# Fitting a nanobody to the BON domain of DolP

The edge of a β-sheet offers backbone hydrogen bonds to any chain that can line up beside it. On the BON domain of DolP, an outer membrane lipoprotein from Escherichia coli, a binder must do this while also accommodating a nearby helix and a sheet face that mixes greasy and charged side chains. All structures and binding outcomes here are computed, not measured.

Target sequence: NDTWITTKVRSQLLTSDLVKSSNVKVTTENGEVFLMGLVTEREAKAAADIASRVSGVKRVTTAFTFIK

Starting nanobody: EVQLVESGGGLVQPGGSLRLSCAASGFTFSSYAMSWVRQAPGKGLEWIGRIEDSGDTRYNPSLKSLVTISRDNSKNTLYLQMNSLRAEDTATYYCARHDDSYYSGGRPIYIIDYWGQGTTVTVSS

Here is the predicted structure of the unmutated complex.
Amino acid sequence: NDTWITTKVRSQLLTSDLVKSSNVKVTTENGEVFLMGLVTEREAKAAADIASRVSGVKRVTTAFTFIK
Amino acid sequence: EVQLVESGGGLVQPGGSLRLSCAASGFTFSSYAMSWVRQAPGKGLEWIGRIEDSGDTRYNPSLKSLVTISRDNSKNTLYLQMNSLRAEDTATYYCARHDDSYYSGGRPIYIIDYWGQGTTVTVSS
Repeated sequence: NDTWITTKVRSQLLTSDLVKSSNVKVTTENGEVFLMGLVTEREAKAAADIASRVSGVKRVTTAFTFIK
Repeated sequence: EVQLVESGGGLVQPGGSLRLSCAASGFTFSSYAMSWVRQAPGKGLEWIGRIEDSGDTRYNPSLKSLVTISRDNSKNTLYLQMNSLRAEDTATYYCARHDDSYYSGGRPIYIIDYWGQGTTVTVSS
């Protein structure tokens, strides 16, 4: 269920100290999670790792614009 | 400078077909995996499919019968052929370049590092 996956990913990002969740947009389609936003490279990696661990996620695709 | 420029969008009637093109420049096109992604008005992004540098393709299962992705490395161009179009296929269609993939949590992570401006397809009677 893509809606459940999106909600879970957002929740995991919100509770993480590694990335500011408000800078990450989350969309899920057929088990693929898309992450977008203006983040640092470190934050992008953290967000992708967090999303990859959510049950039901088949793959993660990131389309971030990196800031310093 | 990496650029991805989509074209070929427009108004099409239900049941029609359309081929979108993506002109790539500023990088060695033949060395990169590429994807098509779309976004319908008011909806989230929907991954359509990916074509590897080898030419191997993988498609969103819900769209597999409707779309074909191809590439012409001699022209630095990525193509999306769409058939039997329906109103729900109305969207902005984006060409995307993949950086190297990696694994985390047992899942592949695909990185889109460059993104086109999109071309709009409207399917309307």

Numbering is sequential along each chain, not an antibody scheme. In the starting model, binder CDR3 residues P108, Y110 and I112 pair with the backbone of target V60 and T62, while binder W47 rests against target E32 and F34. Each variant mutates the parent, the best nanobody so far, and is compared with it.

## The loops facing the helix and sheet

What does R58E+G105Y+I109Y do?

Result: Predicted binding is weaker. The variant has no reliable placement on the target. Binder I109 originally sits against target A48 and V60, where tyrosine may be too bulky, but any of the mutations could be responsible.

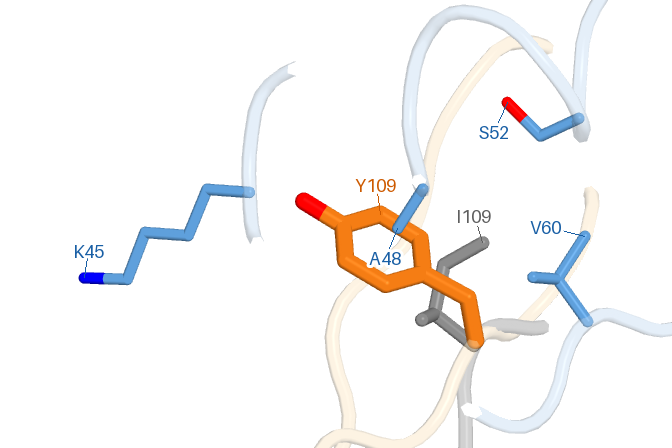
I109Y with target K45, A48, S52 and V60, showing the old side chain in gray, the new in orange and the target in blue. Dashes in these pictures mark polar contacts in a single prediction; a bond that most other predictions lack is treated as absent in the text.

How does G105Y+R107V+Y110H fare?

Result: It is predicted to be neutral. Binder Y105 meets target D49 and R53, and H110 adds a hydrogen bond to target T61. Losses may offset this: position 107 gives up its hydrogen bond to target V57, and binder I112 its backbone bond to target T62.

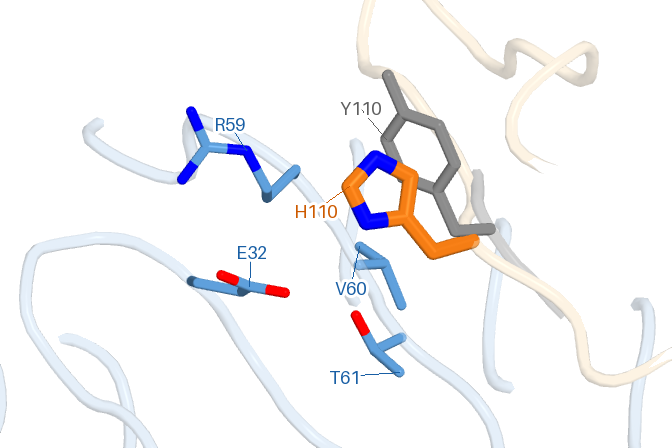
Y110H with target E32, R59, V60 and T61.

What about S54D+Y102D+P108Y?

Result: The modelled interaction gets weaker, with no dependable bound structure. Binder P108 had lain against target R59 and paired with V60. Replacing a rigid proline may loosen the loop, though the new aspartates could also matter.

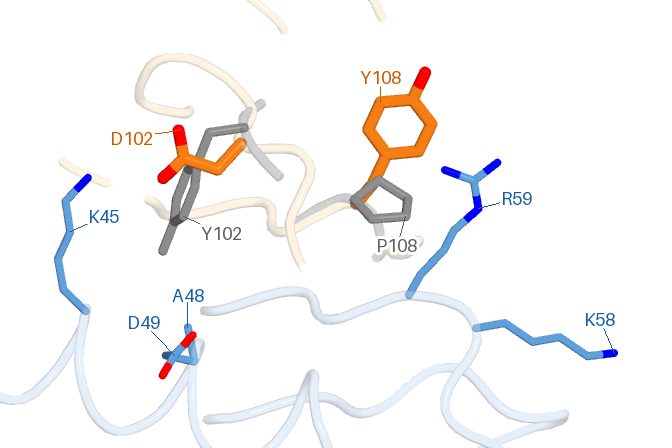
P108Y and Y102D with target K45, A48, D49, K58 and R59.

What follows from E52L+Y103D+G105S?

Result: It is predicted to weaken binding, and the docking becomes uncertain. Binder E52 and Y103 had no lasting target contact, and G105 only grazed the helix, so the contacts do not explain the loss.

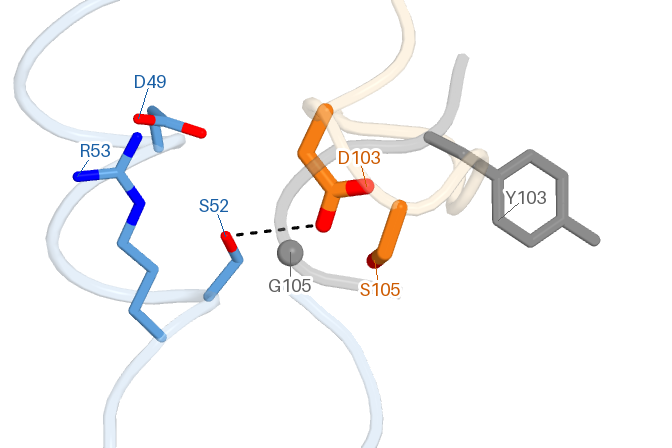
Y103D and G105S with target D49, S52 and R53.

How does R58Q+I112L compare?

Result: Predicted binding is about the same. Glutamine removes a positive charge near target R59. Binder L112 keeps its backbone bond and extends its packing from target T61 and A63 to F34 and T62, without a net benefit for the pair.

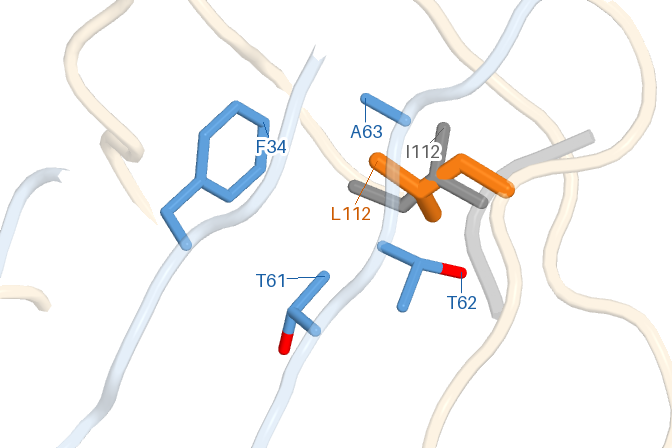
I112L with target F34, T61, T62 and A63.

What does F29I+E52L+R58A do?

Result: It is predicted to strengthen binding and becomes the parent. Alanine removes the like-charge pairing with target R59, while binder W47 gains contact with target T27, and binder R50 with target F34. The new side chains themselves make little or no contact, so the gain may come from better seating.

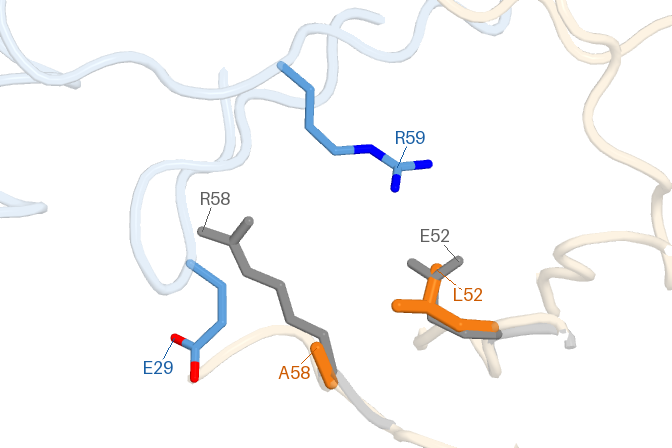
R58A and E52L with target E29 and R59, the old binder laid onto the new pose.

What happens with H98N+I109N+I111N?

Result: Predicted binding is far weaker, and no trustworthy pose emerges. In the parent, H98 rests on target T61, I109 on target A48 and V60, and I111 skims target T62. Polar asparagines plausibly replace this packing poorly, although their separate effects are unknown.

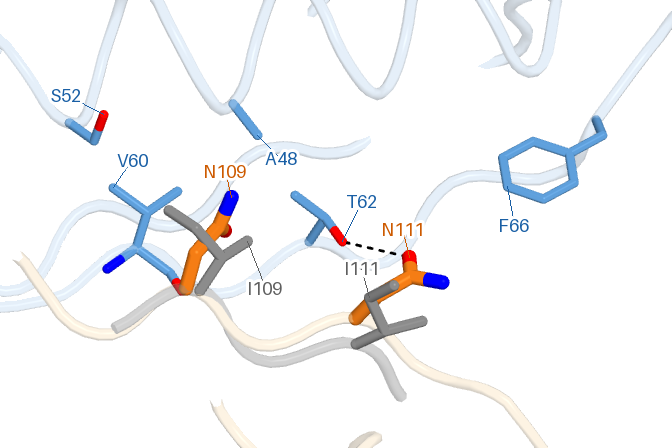
I109N and I111N with target A48, S52, V60, T62 and F66.

## CDR2 and the surface around target E29

What does the reversal A58R do?

Result: It is predicted to be deleterious. Arginine lies against target E29, but the salt bridge from binder K64 to that glutamate disappears, suggesting competition. This isolates a preference for alanine over arginine. Charge may not be the whole reason, since the earlier combinations carrying glutamate or glutamine brought no gain.

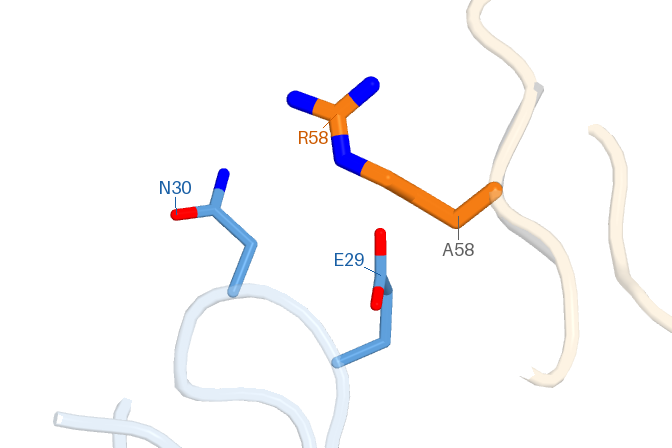
A58R with target E29 and N30.

How does Y59R+H98S fare?

Result: The modelled interaction gets weaker. Binder position 59 stays at the fringe of the interface, while S98 loses the histidine's contact with target T61. Binder Y110 also stops packing against that threonine.

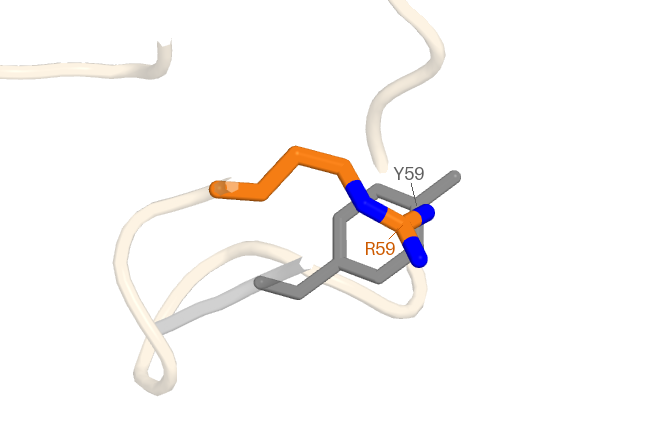
Y59R, with no target residue near enough to draw.

And Y59R alone?

Result: It is predicted to be neutral. Like tyrosine, arginine only brushes target E29. This points to H98S as the likely liability in the previous variant.

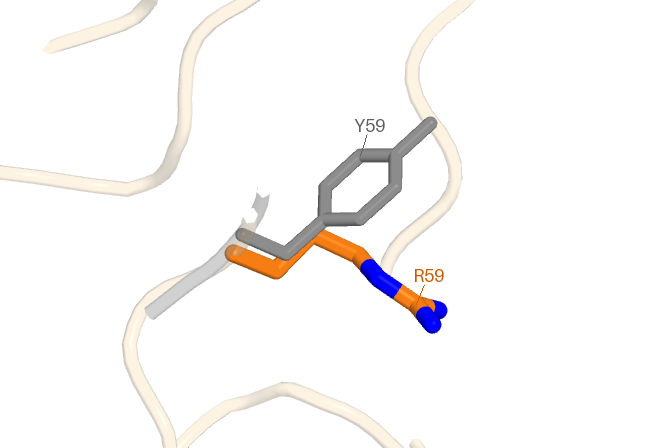
Y59R, with no target residue within drawing range.

What about Y59D?

Result: Predicted binding is slightly weaker. Aspartate also just grazes target E29, but binder K64 loses its salt bridge there. An added negative charge may disturb that pairing.

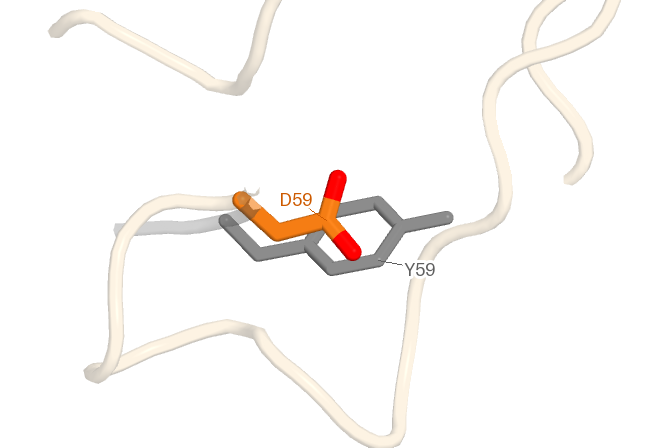
Y59D, with no target residue close enough to show.

## CDR3 and the target helix

What does D99S do?

Result: The modelled interaction gets far stronger, and this variant becomes the parent. Neither side chain holds a steady contact with the target, but the loop's bonds shift. The backbone of binder S104 switches from target S52 to R53, and binder R107 gains a backbone bond with target S52. The effect seems indirect, perhaps through loop shape or the removal of a charge.

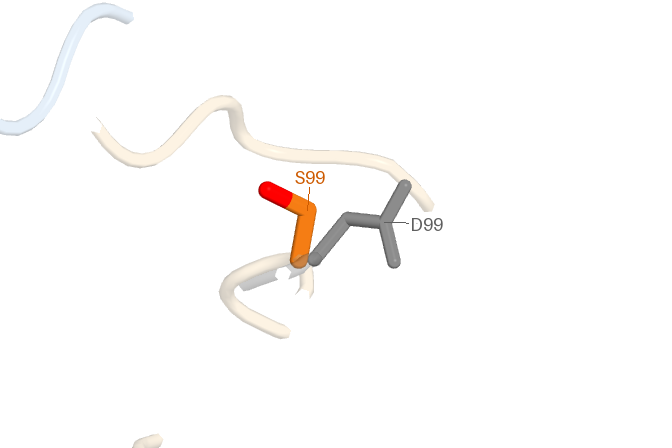
D99S, with no target residue near enough to draw.

How does Y110F compare?

Result: Predicted binding is essentially unchanged. The ring still lies against target R59 and T61, and the backbone still pairs with V60 and T62, so the hydroxyl appears dispensable.

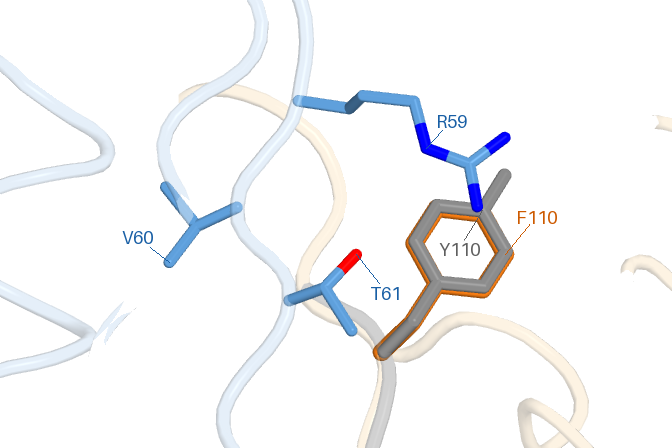
Y110F with target R59, V60 and T61.

What follows from G106N?

Result: It is predicted to weaken binding. Either residue hardly reaches the helix, but the backbone bonds that arrived with D99S revert to their earlier pattern. Glycine's flexibility may permit a turn that asparagine makes less easily.

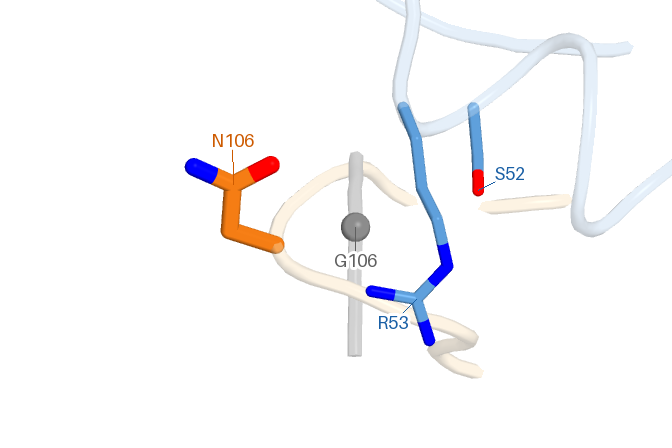
G106N with target S52 and R53.

## CDR3 along the strand edge

What happens with S104N+R107H+Y110L?

Result: Predicted binding is much weaker. Binder N104 keeps a hydrogen bond to target D49 but loses the packing there and the backbone bond to R53. H107 drops a bond to target K58, while L110 preserves the strand pairing. Binder V37, W47 and R50 also lose contacts on the sheet face, and no single mutation can be blamed.

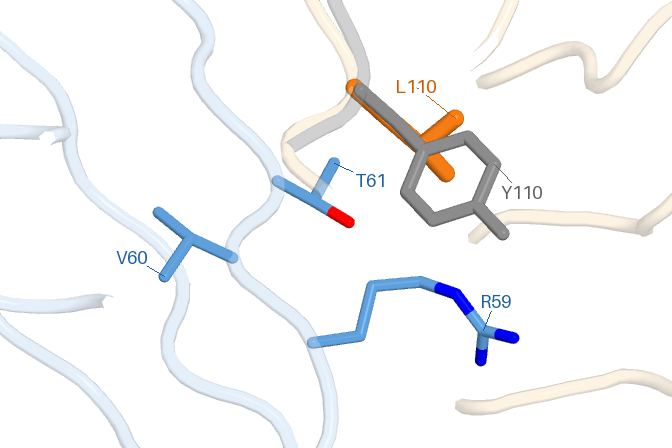
Y110L with target R59, V60 and T61.

What about Y110F+I112L?

Result: It is predicted to be highly beneficial and becomes the parent. Binder F110 keeps the tyrosine's contacts, while L112 adds target T61 to its packing against A63. Since Y110F alone was neutral, leucine probably drives the gain, its different branching perhaps fitting the strand better. Context seems to matter, because I112L brought no gain alongside R58Q in the starting design.

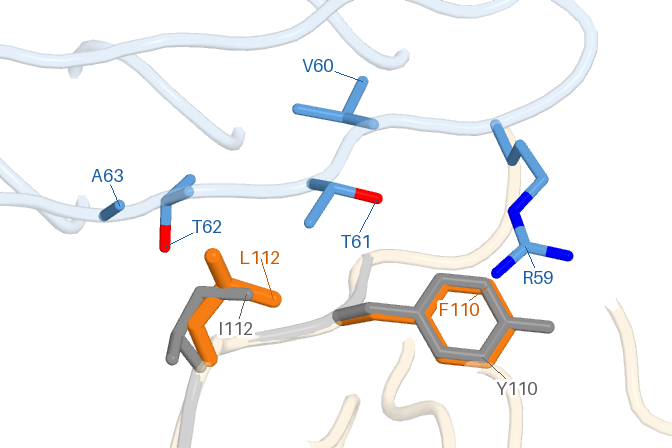
Y110F and I112L with target R59, V60, T61, T62 and A63.

How does F110Y+I111N fare?

Result: It is predicted to be neutral. Binder Y110 matches the phenylalanine's contacts, and N111 turns a glancing contact with target T62 into a hydrogen bond. That bond may only repay the cost of stripping water from the amide.

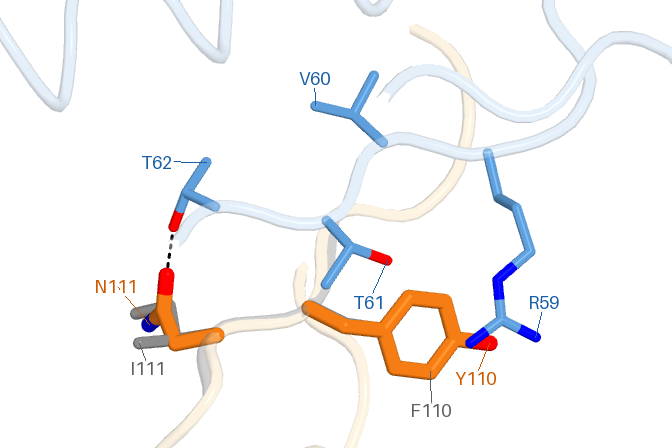
F110Y and I111N with target R59, V60, T61 and T62.

What does F110Y+D113I do?

Result: The modelled interaction stays about as strong. Binder position 110 keeps its contacts, and neither residue at 113 steadily engages the target. Removing a CDR3 aspartate does not appear to help automatically.

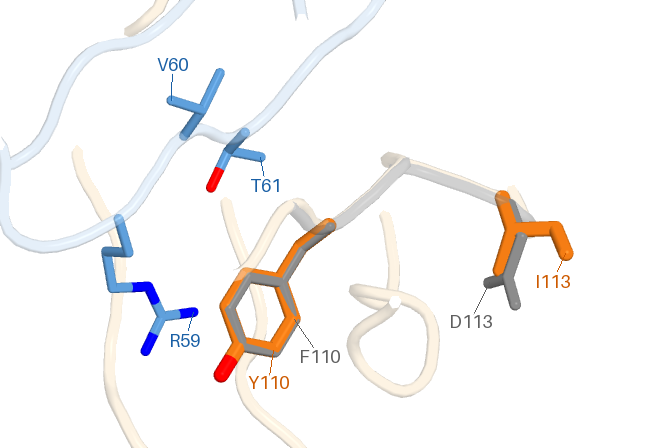
F110Y and D113I with target R59, V60 and T61.

## The whole interface

The best design carries F29I+E52L+R58A+D99S+Y110F+I112L. Its predicted binding is far stronger than that of the starting nanobody, and its interface is modelled with confidence.

Final sequence: EVQLVESGGGLVQPGGSLRLSCAASGFTISSYAMSWVRQAPGKGLEWIGRILDSGDTAYNPSLKSLVTISRDNSKNTLYLQMNSLRAEDTATYYCARHSDSYYSGGRPIFILDYWGQGTTVTVSS

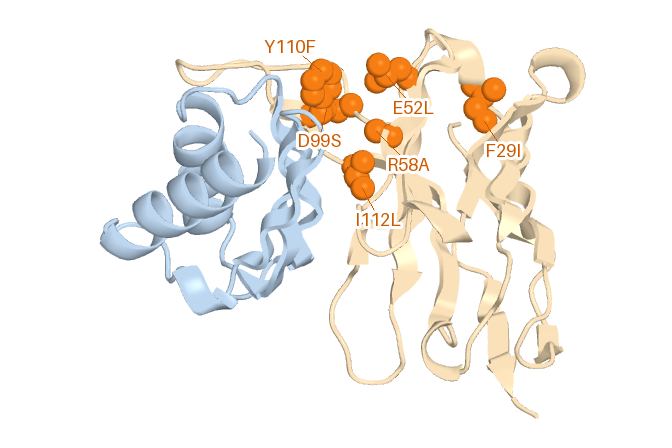
The final complex, with the target pale blue, the binder pale orange and side chains that differ from the start as orange spheres.

The predictions favor a CDR3 whose backbone at 108, 110 and 112 pairs with target V60 and T62. Either phenylalanine or tyrosine suits 110, against target R59 and T61, and leucine suits 112 in this background. Binder H98 appears worth keeping for its contact with target T61. So do P108 and the aliphatic I109, although both were changed only in combinations.

At the helix, the favored model has binder S104 bonded to target D49 and the R107 backbone to target S52, with glycine preferred to asparagine at 106 and serine to aspartate at 99. On the sheet face, binder W47 covers target F34 and M36, while the basic R50 and K64 pair with target E32 and E29, respectively.

The predictions favor alanine over arginine at binder 58, argue mildly against aspartate at 59, and caution against replacing several CDR3 contact residues at once. They also reward attention to side chains that scarcely meet the target, since these may decide how the rest of the binder sits.